The site on this transcriptional regulator from a Desulfurococcaceae archaeon is mostly helical, and it mixes charged side chains with tyrosine, isoleucine and methionine. A binder has to cover the greasy patches without stranding a charge or crowding it with one of the same sign. Here the binder is an antibody Fv. All structures and effects on binding come from a model, with nothing measured at the bench.

Target: MSSLSPLQCEKFTRELMPALRAALAITMVREYGLSVYRTAKLLDIAPAAVSNYLAERRSNKKLVRKLLEDKKYAIYVKEYSMKIIRNEIRVDEVMCFFCKLFYE

Starting Fv: VH: QVQLQQSGPELVKPGASVKMSCKASGYTFTDYSIGWVKQRTGQGLEWIGEIGILLNVTYYNEKFKDKATLTADKSSNTAYMQLSSLTSEDSAVYFCARGLGFYTEKNDYWGQGTTVTVSS VL: DIELTQSPASLSASVGETVTITCRASGNINDRLAWYQQKQGKSPQLLVYKASSLADGVPSRFSGSGSGTQYSLKINSLQPEDFGSYYCQHRYGISPATFGGGTKLEIK

Predicted structure:
Amino acid sequence: MSSLSPLQCEKFTRELMPALRAALAITMVREYGLSVYRTAKLLDIAPAAVSNYLAERRSNKKLVRKLLEDKKYAIYVKEYSMKIIRNEIRVDEVMCFFCKLFYE
Amino acid sequence: QVQLQQSGPELVKPGASVKMSCKASGYTFTDYSIGWVKQRTGQGLEWIGEIGILLNVTYYNEKFKDKATLTADKSSNTAYMQLSSLTSEDSAVYFCARGLGFYTEKNDYWGQGTTVTVSS
Amino acid sequence: DIELTQSPASLSASVGETVTITCRASGNINDRLAWYQQKQGKSPQLLVYKASSLADGVPSRFSGSGSGTQYSLKINSLQPEDFGSYYCQHRYGISPATFGGGTKLEIK
């Protein structure tokens, strides 16, 4: 089912993970109305990173837009964002899922 | 051609439960959510809740949290709503509507409605 | 929780007139607002989403506008088929989505 290890998910670290963090952060702030500070704590990143994502800095804009707008990915981003907010899943587990979705 | 086909009318007694269905066709069921809306005769629309099909993520209006239970069966492309402890206030038409994840305020396709009549 | 106040509650107008219905949110909803039309005995139908985006197949005489807490639906050159009820809806934040109270549009 989910057969990927955390190590296998790290294969996409340069390309996918920053875009995923940006997409999740944007969703938490702009869709769910969370503060920058709360979002940063949930995603285990600095508040400045969240602010940069919202300003479309330090991220692959094309990939972030794909994650937010392509229905194949957008529903996962939305639902996983809520599961993270509710403490039903950790952000690192979500990253491993997206690794599988993108590269398998 | 997206279609949401709802189950037929229900006549039930106070205190009972009812479970209604919303069968989706014409699209990939797990790519969308299903929202549920109540409308009493001559009254406005009330949002009950929504279920994200892919991960079974439910969202409830607090007013309905103890009244409604939303479930889905991916294999039959069907969403369900169960209403419990029925009273005359539950007599209404209940609609299902398709929602798109990021744009949850966009319910572009609606079922025909299921009429529930609670009679003593 | 964010509440929507829709006004007017009812409206009488003649064919050919232009009408405007308003929806006020108790807090910023970041343009996450939709408008629906419901004809008597029918299911609601989406008119506008994201405050101002027109849904497929909706005539261009309908337009949505607004931002923050104030939103409007405008119907130019009212047609006989436009009579019915209109509802705004938001789905912003973790709070439950809500509908406005509705506006019944009747022929004068």

Numbering is sequential along each chain. H: and L: mark the antibody's heavy and light chains, and unprefixed residues belong to the target. Each design is built on and compared with the parent, the best design so far.

## Design 1

Problem: H:Asp31 in CDR-H1 grazes Lys71 and Ile75, and H:Gly52 in CDR-H2 grazes Glu79. Where does H:D31E/H:G52N stand against the parent in predicted binding?

Solution: Behind it. No reliable pose emerges. Both mutations add bulk, which may not fit, but neither can be singled out.

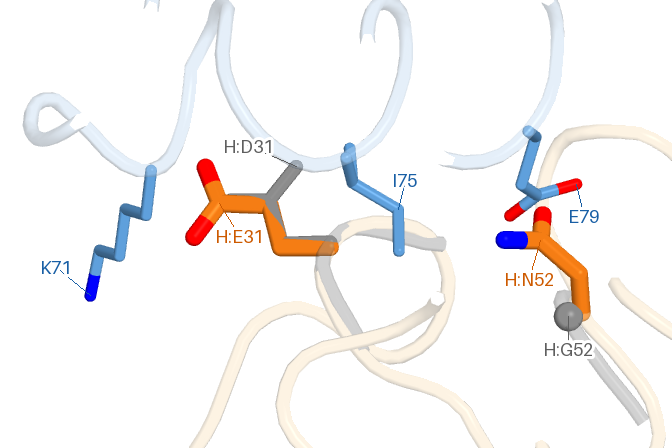
H:D31E/H:G52N overlaid on the parent's pose near Lys71, Ile75 and Glu79, with old side chains gray, new ones orange and target residues blue. In every panel, a dashed line is a polar contact in that particular model; some don't hold up in repeat predictions, and the text doesn't count them.

## Design 2

Problem: H:Phe102 in CDR-H3 lightly touches Thr27, Glu31 and Leu68. L:Arg32 in CDR-L1 brushes Glu31, and L:Gly93 in CDR-L3 hydrogen-bonds to it, backbone to backbone. Would H:F102E/L:R32Y/L:G93D be expected to hold the target more firmly?

Solution: No, less firmly, and the model cannot place it with confidence. Adding acids and removing a positive charge around Glu31 plausibly causes repulsion.

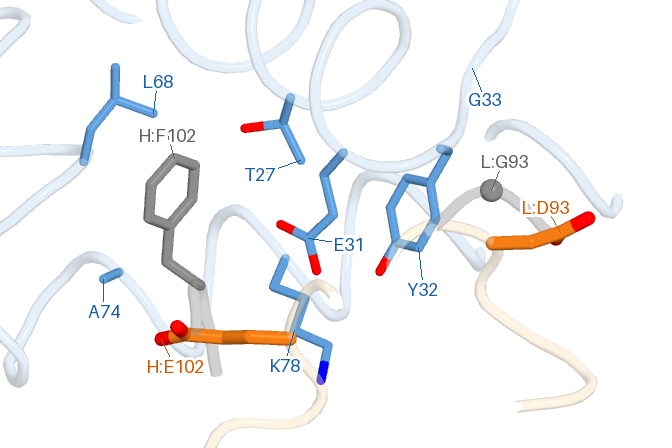
H:F102E and L:G93D overlaid on the parent's pose near Thr27, Glu31 and Leu68.

## Design 3

Problem: In CDR-H2, H:Leu54 rests on Tyr76, and the H:Thr58 backbone hydrogen-bonds to Arg86. Claim: H:L54V/H:T58K is a better predicted binder than the parent. Agree or disagree?

Solution: Agree, by a wide margin, and it becomes the parent. H:Val54 contacts both Ile75 and Tyr76, while H:Lys58 keeps the backbone bond. H:Leu55 gains Tyr76, and H:Tyr103 gains Glu69. The shorter valine may seat the loop better, though the mutations are not tested separately.

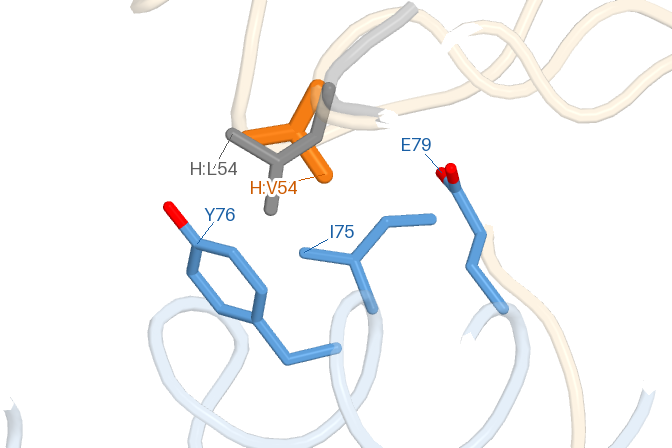
H:L54V beside Ile75, Tyr76 and Glu79.

## Design 4

Problem: H:Val54 sits on Ile75 and Tyr76, H:Asn56 skims Glu79, and H:Tyr103 in CDR-H3 lies against Leu68 and Glu69. Should H:V54P/H:N56D/H:Y103F be considered a predicted gain in binding?

Solution: No, a loss. H:Pro54 adds Glu79 to its contacts, but H:Phe103 merely grazes Glu31, and a salt bridge from H:Glu50 to Lys78 disappears. H:Asp56 puts an acid near Glu79, which may also cost something.

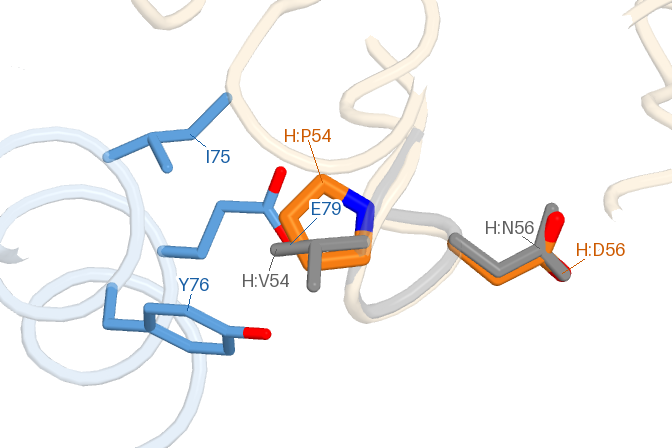
H:V54P and H:N56D near Ile75, Tyr76 and Glu79.

## Design 5

Problem: H:Tyr103 contacts Leu68 and Glu69, H:Lys106 has no lasting target contact, and L:Ile94 in CDR-L3 meets Leu34 and Met82. Where does H:Y103I/H:K106Y/L:I94L stand in predicted binding?

Solution: Ahead, making it the new parent. H:Ile103 and L:Leu94 both settle on Tyr32, with the leucine also touching Met82 and bonding to the Tyr32 backbone. H:Tyr106 makes no steady contact. H:Phe102 moves from Ile26 to Glu79 and Met82, and H:Thr104 gains a hydrogen bond to Glu31. Better cover of Tyr32 and Met82 may outweigh the loss of the H:Glu50 bridge to Lys78 and the H:Tyr59 bond to Tyr32.

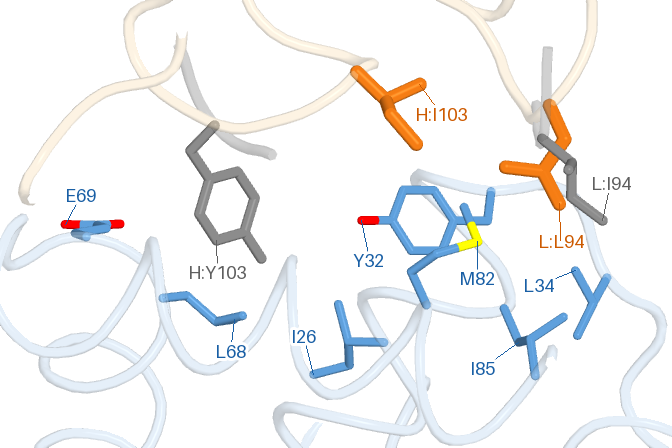
L:I94L and H:Y103I among Tyr32, Leu34, Leu68, Glu69 and Met82.

## Design 6

Problem: H:Thr104 in CDR-H3 hydrogen-bonds to Glu31 and Lys78 and nestles against Glu31 and Tyr32. Would H:T104D be expected to grip more firmly?

Solution: No, less firmly. H:Asp104 forms a salt bridge with Lys78, but H:Glu105 loses its own, and the new acid lies close to Glu31. Neutral threonine probably suits a spot between opposite charges because its hydroxyl can serve both.

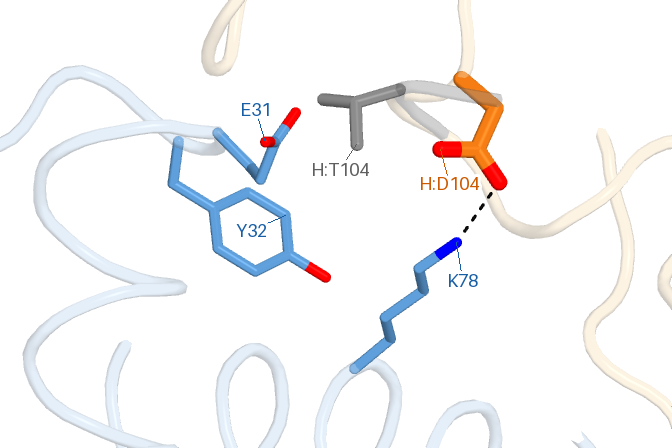
H:T104D with Glu31, Tyr32 and Lys78.

## Design 7

Problem: H:Lys58 bonds to Arg86 through its backbone. Claim: H:K58V improves predicted binding. Agree or disagree?

Solution: Disagree; it is about equal, and the parent stays. Valine makes the same backbone bond, so the side chain seems to matter little.

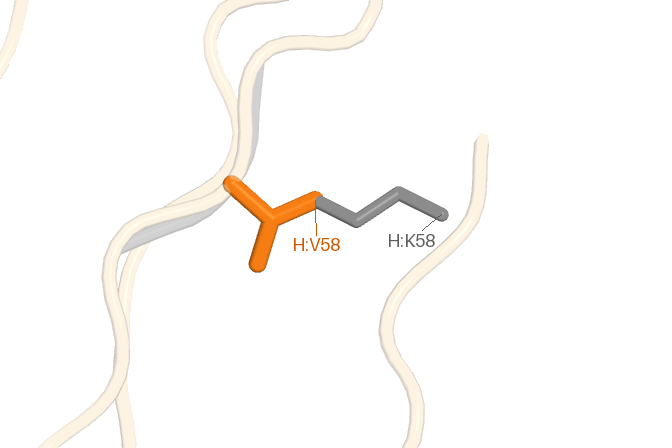
H:K58V, with no target residue close enough to draw.

## Design 8

Problem: H:Thr104 links Glu31 to Lys78 and touches Tyr32. Does H:T104Q count as a predicted gain in binding?

Solution: No, it loses ground. H:Gln104 leans on Glu31 but makes neither hydrogen bond and leaves Tyr32. Neutrality is apparently not enough without threonine's short reach.

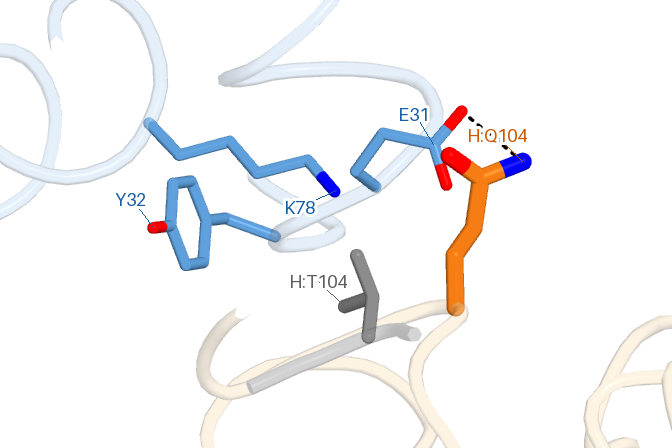
H:T104Q beside Glu31, Tyr32 and Lys78.

## Design 9

Problem: H:Val54 covers Ile75 and Tyr76, H:Lys58 bonds to Arg86, and L:Leu94 spans Tyr32 and Met82. Where do the reversions H:V54L/H:K58T/L:L94I leave predicted binding?

Solution: Far behind the parent. H:Leu54 and H:Thr58 keep those contacts, but L:Ile94 holds only Tyr32, and H:Thr104 loses its bond to Lys78. Uncovering Met82 may contribute, though the blame cannot be divided.

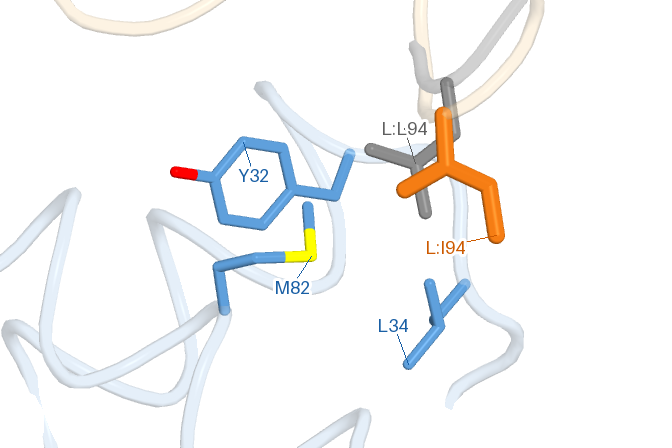
L:L94I near Tyr32, Leu34 and Met82.

## Design 10

Problem: L:Gly93 shares a backbone hydrogen bond with Glu31. Would L:G93I be expected to hold on more firmly?

Solution: No, much less firmly. H:Thr104 lets go of Lys78, and L:Ile93 loses the backbone bond while only brushing Glu31 and Tyr32. A side chain that branches next to the backbone may fit poorly here.

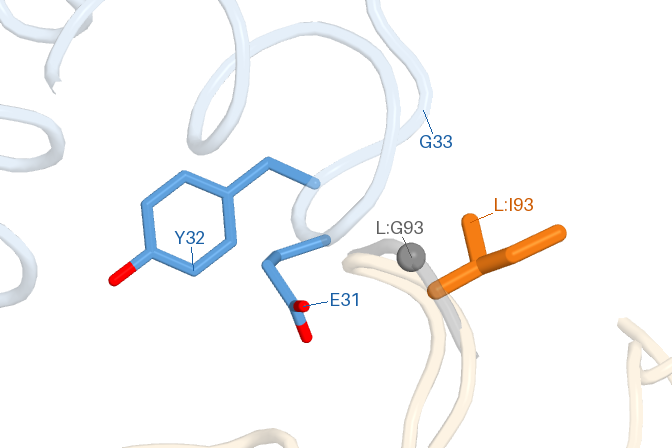
L:G93I next to Glu31, Tyr32 and Gly33.

## Design 11

Problem: H:Val57 in CDR-H2 lies on Glu79, Met82 and Lys83. H:Glu105 in CDR-H3 forms a salt bridge with Lys78 but sits near Glu31. Claim: H:V57Y/H:E105D is the better predicted binder. Agree or disagree?

Solution: Disagree; it is far worse. H:Asp105 keeps the bridge and avoids Glu31. H:Tyr57 trades Glu79 for Glu88 and hydrogen-bonds to Arg86, which loses its bond to the H:Lys58 backbone. The large ring may displace the loop, although the shorter acid could share the blame.

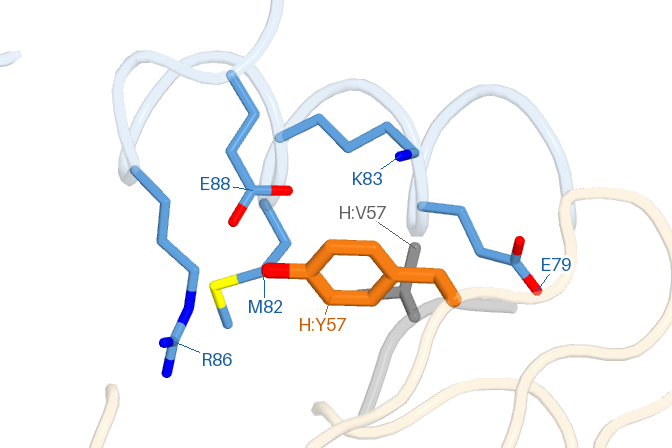
H:V57Y among Glu79, Met82, Lys83, Arg86 and Glu88.

## Design 12

Problem: L:Gly93 has no side chain and meets Glu31 backbone to backbone. Should L:G93Q be considered a predicted gain in binding?

Solution: Yes, and it becomes the parent. L:Gln93 gives up the backbone bond but lies along Glu31, Tyr32 and Gly33. Flexible, uncharged and unbranched near the backbone, glutamine can probably follow a surface that isoleucine cannot.

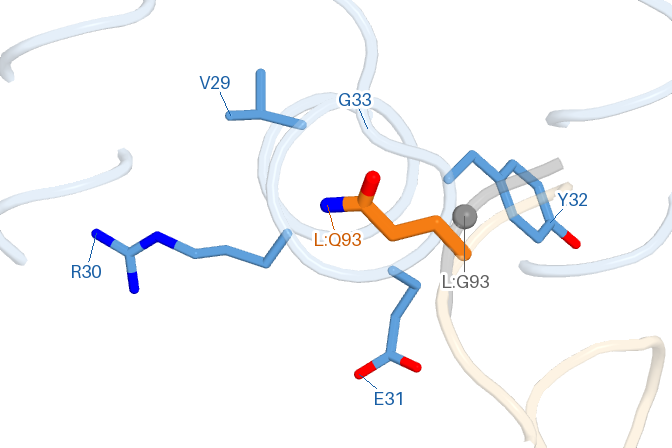
L:G93Q alongside Glu31, Tyr32 and Gly33.

## Design 13

Problem: H:Asn56 grazes Glu79, H:Phe102 presses on Lys78, Glu79 and Met82, and L:Leu94 covers Tyr32 and Met82. Where does H:N56Q/H:F102Y/L:L94R stand in predicted binding?

Solution: Far behind. H:Gln56 gains a backbone bond to Glu79, but H:Tyr102 shifts to Glu31, and L:Arg94 touches Tyr32 and Gly33. H:Thr104 also loses Lys78. Both hydrophobic contacts with Met82 from positions 102 and 94 vanish, which new hydrogen bonds seemingly cannot repay.

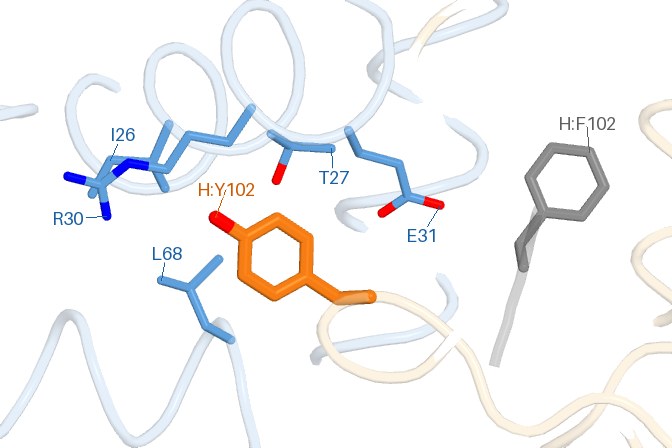
H:F102Y near Ile26, Arg30 and Glu31, with the parent overlaid on the new pose.

## Design 14

Problem: H:Tyr32 in CDR-H1 rests on Lys71, and H:Val54 on Ile75 and Tyr76. H:Leu55 contacts Tyr76, Glu79, Tyr80 and Lys83, with a backbone bond to Glu79. Would H:Y32D/H:V54F/H:L55I be expected to bind more firmly?

Solution: No, far less firmly. With no trustworthy pose, contacts cannot explain it. Reshaping two closely fitted neighbors may spoil the packing, and the ring against Lys71 is removed too.

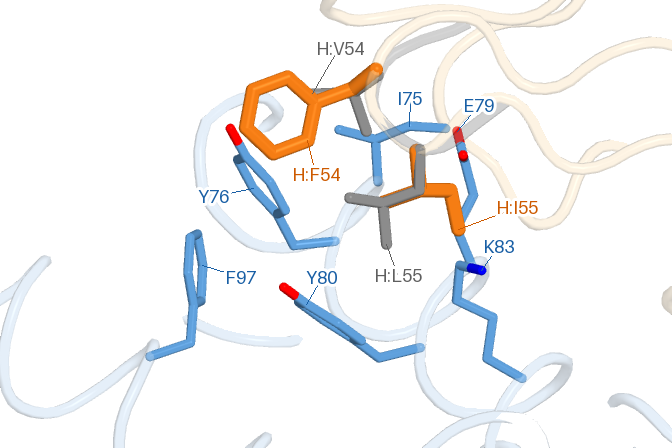
H:L55I and H:V54F overlaid on the parent's pose near Ile75, Tyr76, Tyr80 and Lys83.

## Design 15

Problem: H:Asp31 lies against Lys71, H:Tyr59 in CDR-H2 skims Arg86, and L:Leu94 touches Tyr32 and Met82. Claim: H:D31S/H:Y59V/L:L94Y improves predicted binding. Agree or disagree?

Solution: Disagree; it is much worse. H:Ser31 only grazes Lys71 and Ile75, H:Val59 still skims Arg86, and L:Tyr94 keeps Tyr32 without Met82. The H:Leu100 backbone bond to Lys71 also breaks. Looser contact at Lys71 and Met82 may account for the drop.

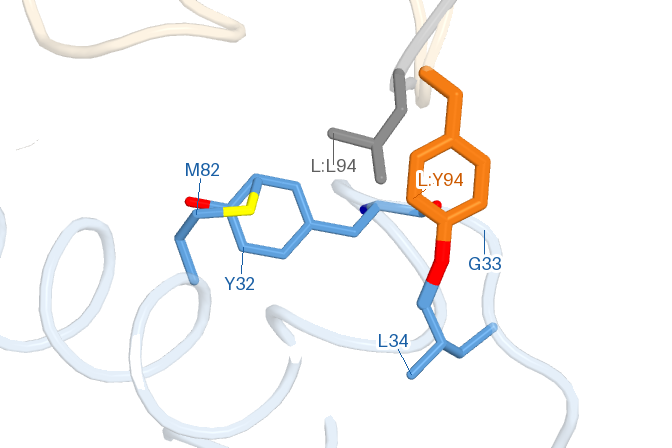
L:L94Y with Tyr32, Gly33, Leu34 and Met82.

## What the target wants

The best overall is design 12, carrying H:L54V/H:T58K/H:Y103I/H:K106Y/L:G93Q/L:I94L. It is predicted to bind far better than the starting Fv, with a confidently modelled interface.

Final Fv: VH: QVQLQQSGPELVKPGASVKMSCKASGYTFTDYSIGWVKQRTGQGLEWIGEIGIVLNVKYYNEKFKDKATLTADKSSNTAYMQLSSLTSEDSAVYFCARGLGFITEYNDYWGQGTTVTVSS VL: DIELTQSPASLSASVGETVTITCRASGNINDRLAWYQQKQGKSPQLLVYKASSLADGVPSRFSGSGSGTQYSLKINSLQPEDFGSYYCQHRYQLSPATFGGGTKLEIK

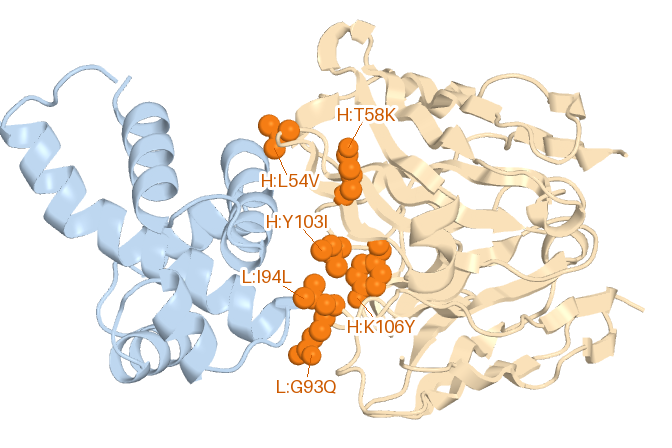
The final complex, with the target pale blue, the binder pale orange and side chains that differ from the start as orange spheres.

The predictions favor aliphatic side chains along the helix from Ile75 to Lys83, as in H:Val54, H:Leu55 and H:Val57, with backbone bonds to Glu79 and Arg86. H:58 accepts lysine or valine. They also favor hydrophobic cover of Tyr32 and Met82 by H:Phe102, H:Ile103 and L:Leu94, while H:Asp31 and H:Tyr32 flank Lys71. Many of these preferences rest on grouped mutations.

Single mutations give the clearest guidance: a small, neutral hydroxyl at H:104, between Glu31 and Lys78, and flexible glutamine rather than isoleucine at L:93. Salt bridges from H:Glu105 to Lys78 and L:Arg32 to Glu31 complete this polar patch.

The predictions argue against added acids near Glu31, large rings at H:54 or H:57, and replacements at L:94 that abandon Met82.